# Mutating an antibody Fv against a bacterial DUF4440 domain-containing protein

The target, a bacterial DUF4440 domain-containing protein: MSPEEQLLRLEKEFAEAVVKNDPEAIARFVADDWIIIDADGGIVDKVRFLTVVKSHDLTHEIMESDDIRVRVYGDSAVVTTLTRTKGKFMRQDFSTQERSTDFFVKVDGRWQCVLTQLTRFAK

The starting Fv, numbered sequentially along its heavy (H:) and light (L:) chains: VH: QVQLVQSGAEVKKPGASVKVSCKAFGYTSTNSNAHWVRQAPGQGLEWVGWINLENGNTNYAQKFQGRVTMTRDTSISTAYMELSRLRSDDTAVYYCARSRYRRYEPSGMEYWGQGTMVTVSS VL: DIQMTQSPSSVSASVGDRVTIACRASQSVGIFVNWYQQRPGKAPQLLIYAASKLQSGVPSRFSGSGSGTDFTLTINSLQPEDFATYYCQQISKLPYTFGGGTKLEIK

This is the structural model for those sequences.
Amino acid sequence: MSPEEQLLRLEKEFAEAVVKNDPEAIARFVADDWIIIDADGGIVDKVRFLTVVKSHDLTHEIMESDDIRVRVYGDSAVVTTLTRTKGKFMRQDFSTQERSTDFFVKVDGRWQCVLTQLTRFAK
Amino acid sequence: QVQLVQSGAEVKKPGASVKVSCKAFGYTSTNSNAHWVRQAPGQGLEWVGWINLENGNTNYAQKFQGRVTMTRDTSISTAYMELSRLRSDDTAVYYCARSRYRRYEPSGMEYWGQGTMVTVSS
Amino acid sequence: DIQMTQSPSSVSASVGDRVTIACRASQSVGIFVNWYQQRPGKAPQLLIYAASKLQSGVPSRFSGSGSGTDFTLTINSLQPEDFATYYCQQISKLPYTFGGGTKLEIK
């Protein structure tokens, strides 16, 4: 299986784990030092993200990816998607459409995401 | 840089209404909430409610339900709080405050107006 | 409503001291606690959000900790400008209630 095919599979599996609201499955996808930079420039680390998933203060009903582009550079890779999400945070509904950029590193034969950057999709 | 500027002090009689404005200057992020917090003289902070500036949805503390109305005018970056059937124990400084939207992490009220003193006396 | 109980209501300390302010929620609030500083005659300012994250521009001598029901704000090496009243706030469940405040006085 090519690195590109592996990363495409990982992106789909991550989305499935998120929609199942499964913190252990999510944790296996991301490195211990993973961060999310949200569309407004806020930074959320792995511990914070998993805390709100575990508490059910963050749930996703939908995470659908389109226009997936994979670029591999040795043991590093960049995956960009157009992602539509729907769910609840702090008992308030959200619905988003964003460009997601995931940066992966391969360590001991395993791809792990170290950075997710979200860009608001506009016109 | 972001600045919130509130309307000036008000003196009202019991039974009247007051409407306080809060105008934002500088950067304003999308999907932010405008909060209203009051502080009676010598007392602590009390959350009154919020309005979502994008869609106009509101949530009020139960003690103010039926007496408070929060609105916004996005064309002039202004949020409003109107409190009706005023009582002497509504005498307080009323603050507006804004939180940044953070989808994955709880946020605090990052920006505060200067406060508006509302005095209710006969 | 979730009640936030702050202790102590006031504290007197010297410059350079370590001060700890406690906040207890009447039910679990997870990590959804903020801390604010209010200097006399001024609007409150955000110090800590999400229980322990330092707001941009806040000195590193401030720290927050806790989850669930028990939270602390710590000031390491108290400075003269830290003379203020401190409030915790929960944002787990509406209404977003504040603690009663802790007045910090410098000896």
């Amino acid at each position: 299986m090519s690195p590109e095919e592996q990363l495409l599979r990982l992106e789909k599996e991550f989305a499935e784990a998120v929609v199942k609201n499964d913190p252990e499955a999510i944790a296996r996808f991301v490195a211990d030092d993973w961060i999310i930079i949200d569309a407004d420039g806020g930074i959320v680390d792995k511990v914070r993200f998993l805390t709100v998933v575990k508490s059910h203060d963050l749930t996703h009903e939908i995470m659908e990816s389109d226009d997936i582009r994979v670029r591999v550079y040795g043991d590093s890779a960049v995956v960009t998607t157009l992602t539509r999400t729907k769910g609840k945070f702090m008992r308030q509904d959200f619905s988003t459409q964003e460009r997601s950029t995931d940066f992966f590193v391969k360590v001991d034969g395993r791809w792990q995401c170290v950075l997710t950057q979200l860009t608001r999709f506009a016109k | 840089q972001v600045q919130l500027v509130q309307s000036g002090a008000e003196v009202k009689k019991p039974g009247a209404s007051v409407k306080v404005s809060c105008k934002a200057f500088g950067y304003t992020s999308t999907n932010s909430n405008a909060h209203w917090v009051r502080q009676a003289p010598g007392q602590g902070l009390e959350w009154v409610g919020w309005i979502n500036l994008e869609n106009g949805n509101t949530n009020y503390a139960q003690k103010f339900q039926g007496r408070v109305t929060m609105t916004r005018d996005t064309s002039i970056s202004t949020a409003y709080m109107e409190l009706s059937r005023l009582r002497s124990d509504d005498t307080a400084v009323y603050y507006c405050a804004r939180s940044r939207y953070r989808r994955y992490e709880p946020s605090g009220m990052e920006y505060w107006g200067q406060g508006t003193m509302v005095t209710v006396s006969s | 409503d979730i009640q936030m109980t702050q202790s102590p209501s006031s504290v007197s300390a010297s410059v350079g001291d370590r001060v700890t302010i406690a906040c207890r929620a009447s039910q679990s609030v997870g990590i959804f606690v903020n801390w604010y500083q209010q200097r006399p005659g001024k609007a409150p300012q955000l110090l800590i959000y999400a229980a322990s994250k330092l707001q941009s521009g806040v000195p590193s001598r401030f720290s927050g900790s806790g989850s669930g029901t028990d939270f602390t704000l710590t000031i390491n090496s108290l400075q003269p400008e830290d003379f203020a009243t401190y409030y915790c706030q929960q944002i787990s469940k509406l209404p977003y209630t504040f603690g009663g405040g802790t007045k910090l006085e410098i000896k």

Every structure and binding outcome here comes from prediction, not measurement.

## 1. H:p.Arg103Tyr

How is predicted binding affected by H:p.Arg103Tyr? Negatively, so the starting design remains the running best.

In CDR-H3, H:Arg103 hydrogen-bonds to target Thr85 and Thr96, lies against Phe94 and forms a salt bridge with Glu98. The mutant cannot be placed reliably on the target. Tyrosine lacks arginine's charge and spread of hydrogen-bond donors, which this polar patch probably needs.

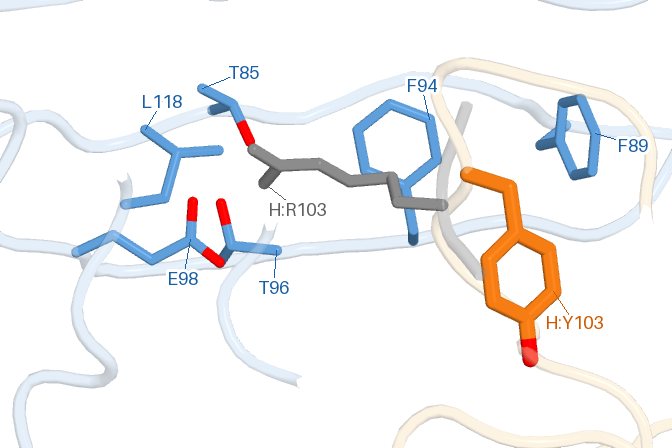
H:p.Arg103Tyr, with the old side chain gray, the new one orange, and target residues including Thr85, Thr96 and Glu98 blue. Throughout, dashed lines are the polar contacts of just the one model drawn; the text follows the consensus of the predictions, so the two can differ.

## 2. H:p.Glu105Ala

Would H:p.Glu105Ala disrupt binding to the target? Yes, binding is predicted to suffer.

H:Glu105, also in CDR-H3, rests against target Val44 and pairs with the positive charge of Arg48. Alanine is short and neutral, so the lost salt bridge may be why the mutant finds no clear binding position.

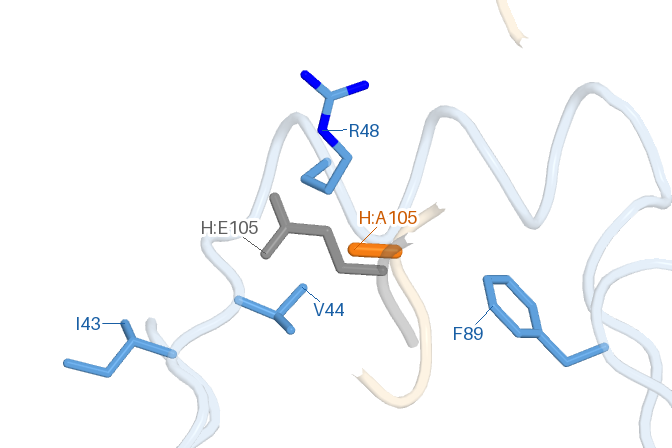
H:p.Glu105Ala beside target Ile43, Val44 and Arg48.

## 3. H:p.Tyr104Gly

Would swapping the running best for the H:p.Tyr104Gly mutant improve our hit? No, it is a predicted setback.

H:Tyr104 covers a hydrophobic patch made of target Ile36, Val44, Phe49 and Leu58. With glycine, the modelled complex is uncertain. Glycine offers no side chain and tends to loosen a loop, and either effect could matter in CDR-H3.

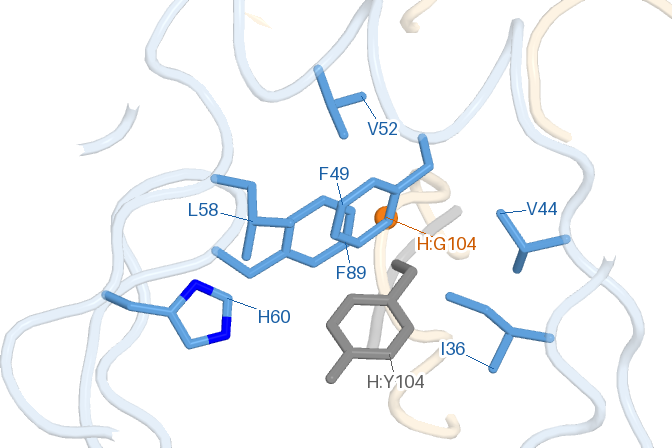
H:p.Tyr104Gly among target Ile36, Val44, Phe49 and Leu58.

## 4. L:p.Lys53Phe

Is L:p.Lys53Phe expected to enhance or reduce affinity? It is expected to reduce it.

In CDR-L2, L:Lys53 donates a hydrogen bond to the backbone of target Ile43 and lies along Arg48. A phenyl ring cannot make that bond, a plausible reason why this mutant has no dependable fit.

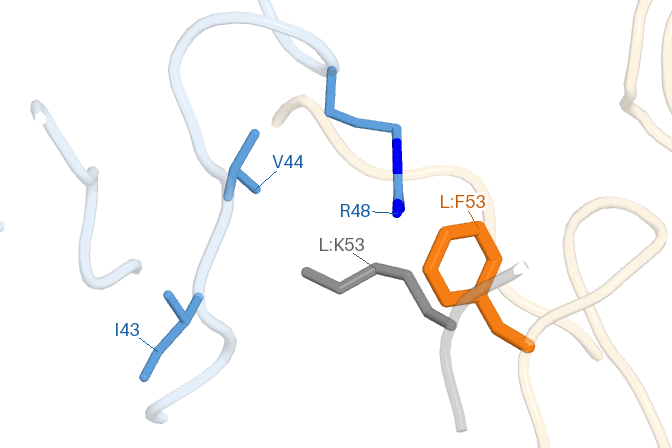
L:p.Lys53Phe near target Ile43, Val44 and Arg48.

## 5. L:p.Ile91Thr

Weaker or stronger: the binder with L:p.Ile91Thr? Weaker, by prediction.

L:Ile91 in CDR-L3 only grazes target Met90, yet the threonine mutant has no settled placement. Its shorter side chain might fall short of Met90 or support the loop less well, but so faint a contact does not really explain the result.

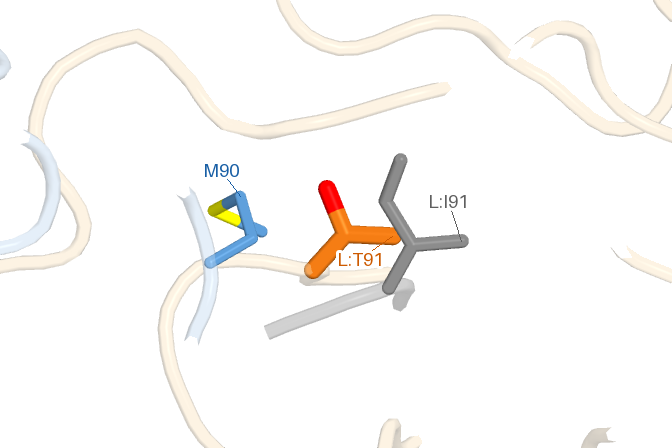
L:p.Ile91Thr with target Met90.

## 6. H:p.Thr30Tyr

Is the H:p.Thr30Tyr mutant a poorer binder than the running best? No, it is predicted to be equivalent, and threonine stays.

H:Thr30 in CDR-H1 has no lasting contact with the target, and tyrosine merely brushes target Arg120. A larger side chain seems to add little when it buries so little surface.

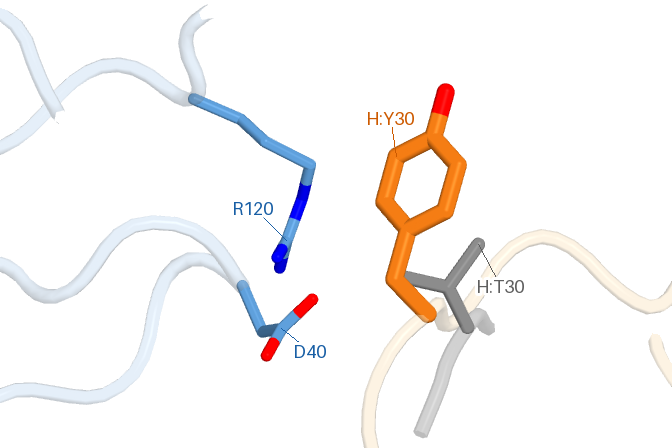
H:p.Thr30Tyr with target Asp40 and Arg120.

## 7. H:p.Pro106Phe

How is modelled binding affected by H:p.Pro106Phe? Negatively.

H:Pro106 in CDR-H3 makes glancing contact with target Phe89. Phenylalanine could in principle stack against that ring, but no convincing complex emerges. There may be too little room for a bulky side chain.

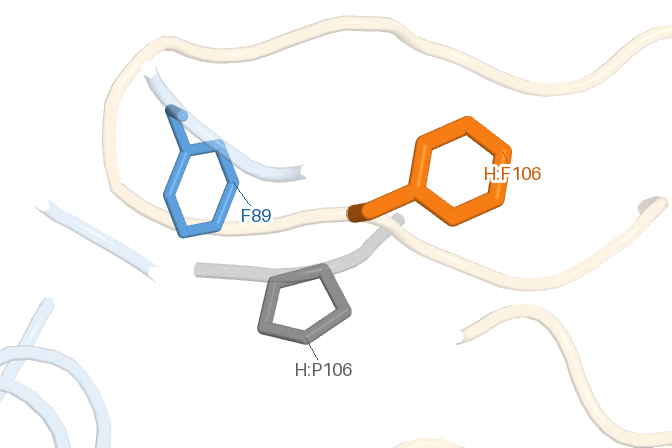
H:p.Pro106Phe beside target Phe89.

## 8. H:p.Pro106Ala

Would H:p.Pro106Ala disrupt binding? No, predicted binding looks undisturbed, though the mutation is not kept.

Alanine preserves the light touch on target Phe89. Set beside the phenylalanine mutant, this suggests that small size matters more at H:106 than proline's rigid ring.

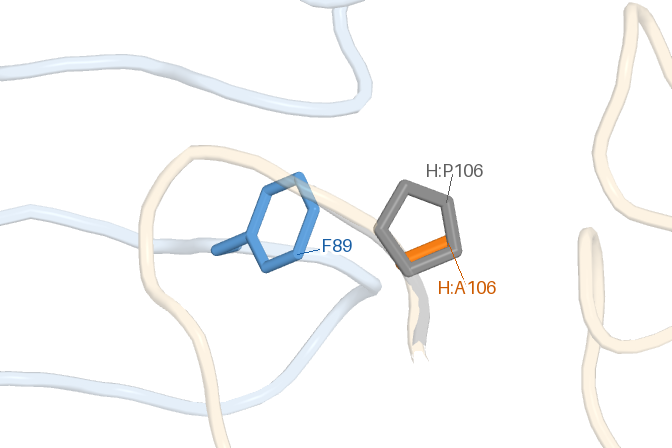
H:p.Pro106Ala beside target Phe89.

## 9. H:p.Arg100Tyr

Would trading the running best for the H:p.Arg100Tyr mutant improve our hit? No, the computed result is a setback.

H:Arg100 in CDR-H3 only just reaches target Asp40, and the mutant's placement is unreliable. Attraction between the opposite charges may be lost, although the slight contact leaves the cause open.

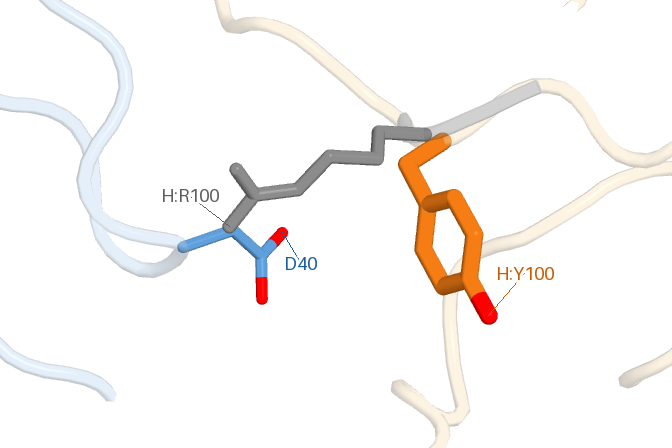
H:p.Arg100Tyr laid onto the earlier design's pose, with target Asp40.

## 10. H:p.Tyr104Val

Is H:p.Tyr104Val expected to be affinity-enhancing or affinity-reducing? It is expected to be reducing.

The tyrosine's contacts with target Ile36, Val44, Phe49 and Leu58 give way to an ill-defined complex. Being hydrophobic is apparently not enough. Valine has less reach, and its branching next to the backbone may favor a different loop shape.

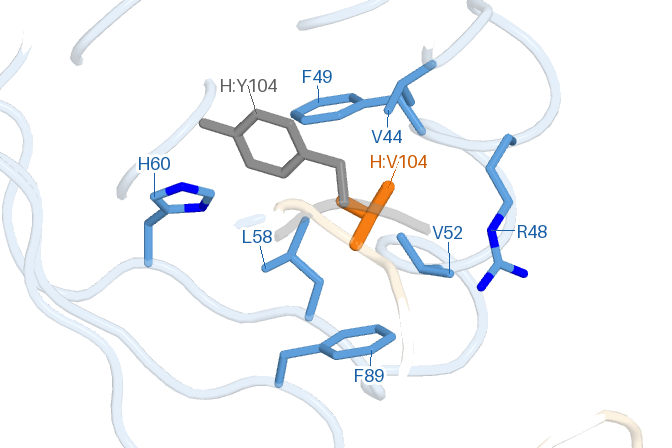
H:p.Tyr104Val among target Val44, Phe49, Val52 and Leu58.

## 11. L:p.Ile31Phe

Weaker or stronger: the binder with L:p.Ile31Phe? Far stronger in the prediction, and it becomes the running best.

In CDR-L1, L:Ile31 meets only target Arg48. Phenylalanine keeps that contact and extends along the helix to Thr51 and Val52, where its broad ring probably buries more nonpolar surface. Elsewhere, H:Tyr101 now settles against target Gln92 and hydrogen-bonds to its backbone, so the benefit may reach beyond the mutated loop.

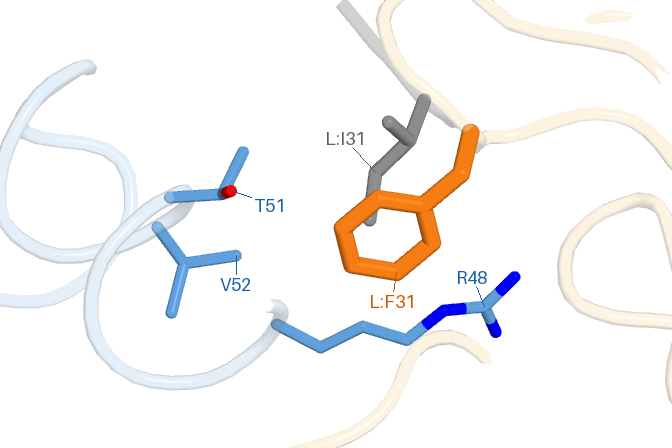
L:p.Ile31Phe with target Arg48, Thr51 and Val52.

## 12. H:p.Tyr101Phe

Is the H:p.Tyr101Phe mutant a poorer binder than the running best? No, it is predicted to be better, and the mutation is carried forward with L:p.Ile31Phe.

Removing the hydroxyl costs this CDR-H3 residue its hydrogen bond to the backbone of target Gln92. The ring still touches Gln92, however, and now also nestles against Phe89 and Phe94. Aromatic packing appears to be worth more here than the polar bond.

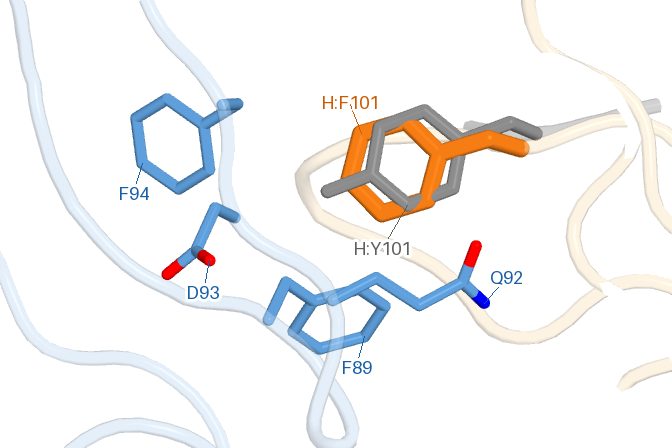
H:p.Tyr101Phe among target Phe89, Gln92 and Phe94.

## 13. H:p.Asn31Arg

How is predicted binding affected by H:p.Asn31Arg? It isn't, really, so asparagine stays.

H:Asn31 in CDR-H1 has no consistent partner on the target. Arginine reaches the backbone of target Asp93 with a hydrogen bond, while H:Tyr104 adds contacts with target Asp38 and Leu118. These additions bring no clear gain, perhaps because pinning down a flexible, well-solvated arginine has its own cost.

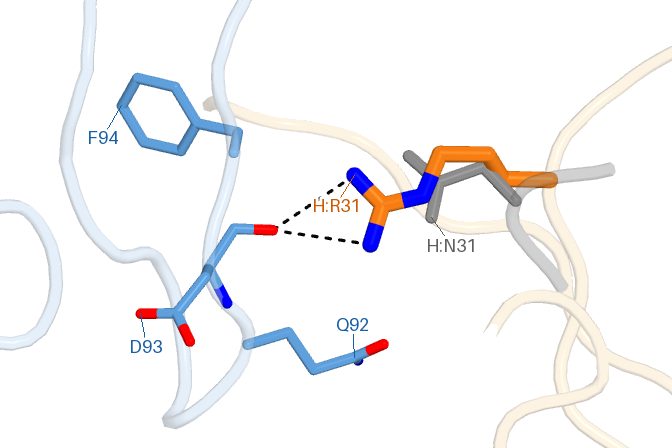
H:p.Asn31Arg near target Gln92, Asp93 and Phe94.

## 14. H:p.Tyr104Pro

Would H:p.Tyr104Pro disrupt binding? No, modelled binding looks undisturbed, and the running best keeps its tyrosine.

Of the hydrophobic patch, proline touches only target Val44. H:Arg103 loses its salt bridge to target Glu98, and L:Ile91 leaves target Met90. In exchange, H:Arg100 and H:Glu105 gain salt bridges to target Asp40 and Arg48 respectively, and H:Arg103 meets target Phe89. Proline may hold the loop in a shape that allows this compensation, where glycine and valine do not.

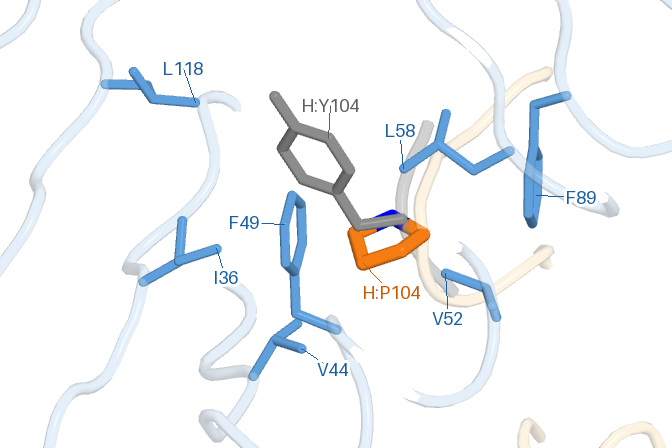
H:p.Tyr104Pro among target Ile36, Val44, Phe49 and Leu58.

## 15. L:p.Gly30Ile

Would swapping the running best for the L:p.Gly30Ile mutant improve our hit? Yes, it is a predicted improvement, and the mutation is kept.

L:Gly30 makes no stable contact, whereas isoleucine leans on target Thr51. This probably widens the nonpolar footprint that neighboring L:Phe31 gives CDR-L1 on the helix.

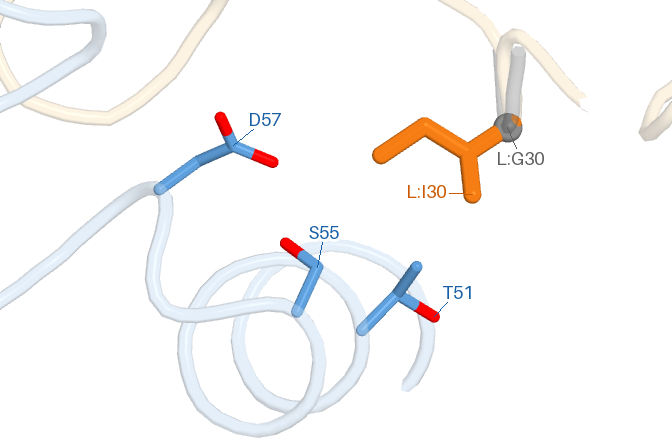
L:p.Gly30Ile near target Thr51, Ser55 and Asp57.

## 16. L:p.Ile91Glu

Is L:p.Ile91Glu expected to raise or lower affinity? It is expected to do neither, and isoleucine remains.

In the running best, L:Ile91 sits against target Met90. Glutamate keeps that contact and adds a backbone hydrogen bond with target Arg91. H:Tyr104 also picks up target Asp38 and Leu118, and L:Phe32 picks up target Phe89. Glutamate's methylene groups may supply reach that threonine lacks, while the cost of partly burying a charge could offset the new contacts.

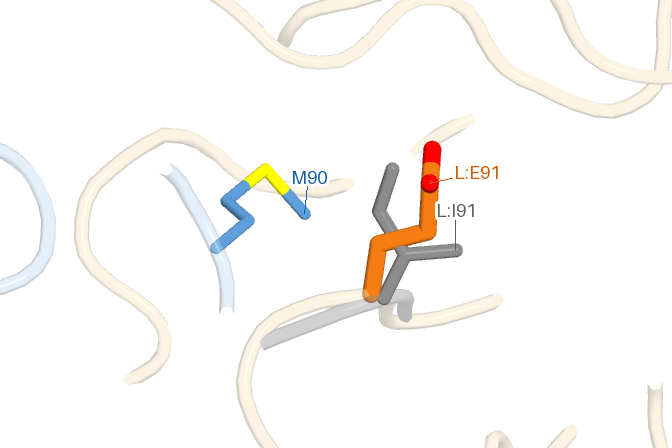
L:p.Ile91Glu with target Met90.

## 17. H:p.Asn52Ser

Weaker or stronger: the binder with H:p.Asn52Ser? Neither, as computed, so the running best is unchanged.

H:Asn52 in CDR-H2 hydrogen-bonds to target Gln92, while the shorter serine has no regular contact. That bond seems dispensable, possibly because water can replace it.

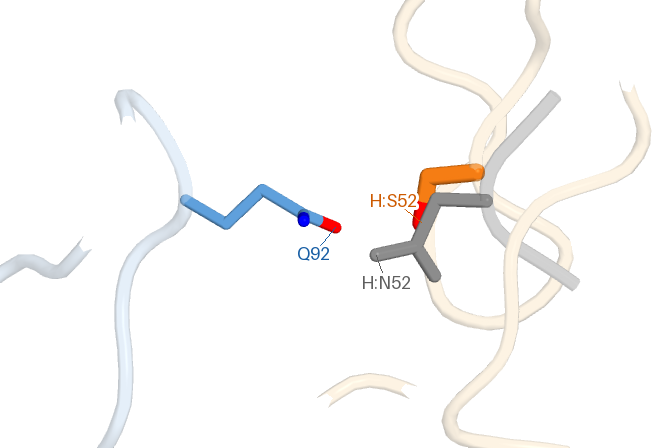
H:p.Asn52Ser beside target Gln92.

## The overall best and what this target wants

The best design carries L:p.Gly30Ile/L:p.Ile31Phe/H:p.Tyr101Phe. Its interface is modelled with confidence, and it is predicted to bind far better than the start.

Its sequence: VH: QVQLVQSGAEVKKPGASVKVSCKAFGYTSTNSNAHWVRQAPGQGLEWVGWINLENGNTNYAQKFQGRVTMTRDTSISTAYMELSRLRSDDTAVYYCARSRFRRYEPSGMEYWGQGTMVTVSS VL: DIQMTQSPSSVSASVGDRVTIACRASQSVIFFVNWYQQRPGKAPQLLIYAASKLQSGVPSRFSGSGSGTDFTLTINSLQPEDFATYYCQQISKLPYTFGGGTKLEIK

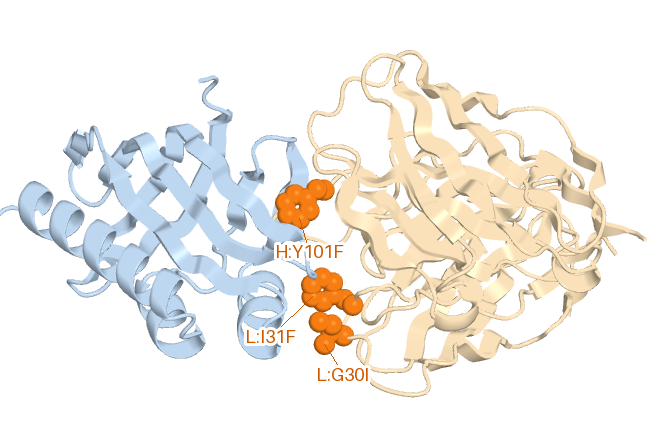
The whole final complex, with the target pale blue, the binder pale orange and the side chains that differ from the start as orange spheres.

The predictions favor large nonpolar side chains in two places. On the target helix bearing Arg48, Thr51 and Val52, phenylalanine at L:31 gives the largest gain, and isoleucine at L:30 adds to it. Against target Phe89 and Phe94, phenylalanine at H:101 is preferred to tyrosine.

They also favor keeping the charged residues: H:Arg103 for target Thr85, Thr96 and Glu98, H:Glu105 near target Val44 and Arg48, L:Lys53 for the backbone of target Ile43, and H:Arg100, whose role is less clear. Tyrosine at H:104 suits the hydrophobic patch around target Val44, with proline a comparable alternative. H:106 does best kept small, and L:91 accepts isoleucine or glutamate against target Met90.

The predictions disfavor tyrosine at H:100 or H:103, phenylalanine at H:106 or L:53, glycine or valine at H:104, alanine at H:105 and threonine at L:91. Changes at H:30, H:31 and H:52 make little difference, so close nonpolar packing looks more promising against this target than extra peripheral hydrogen bonds.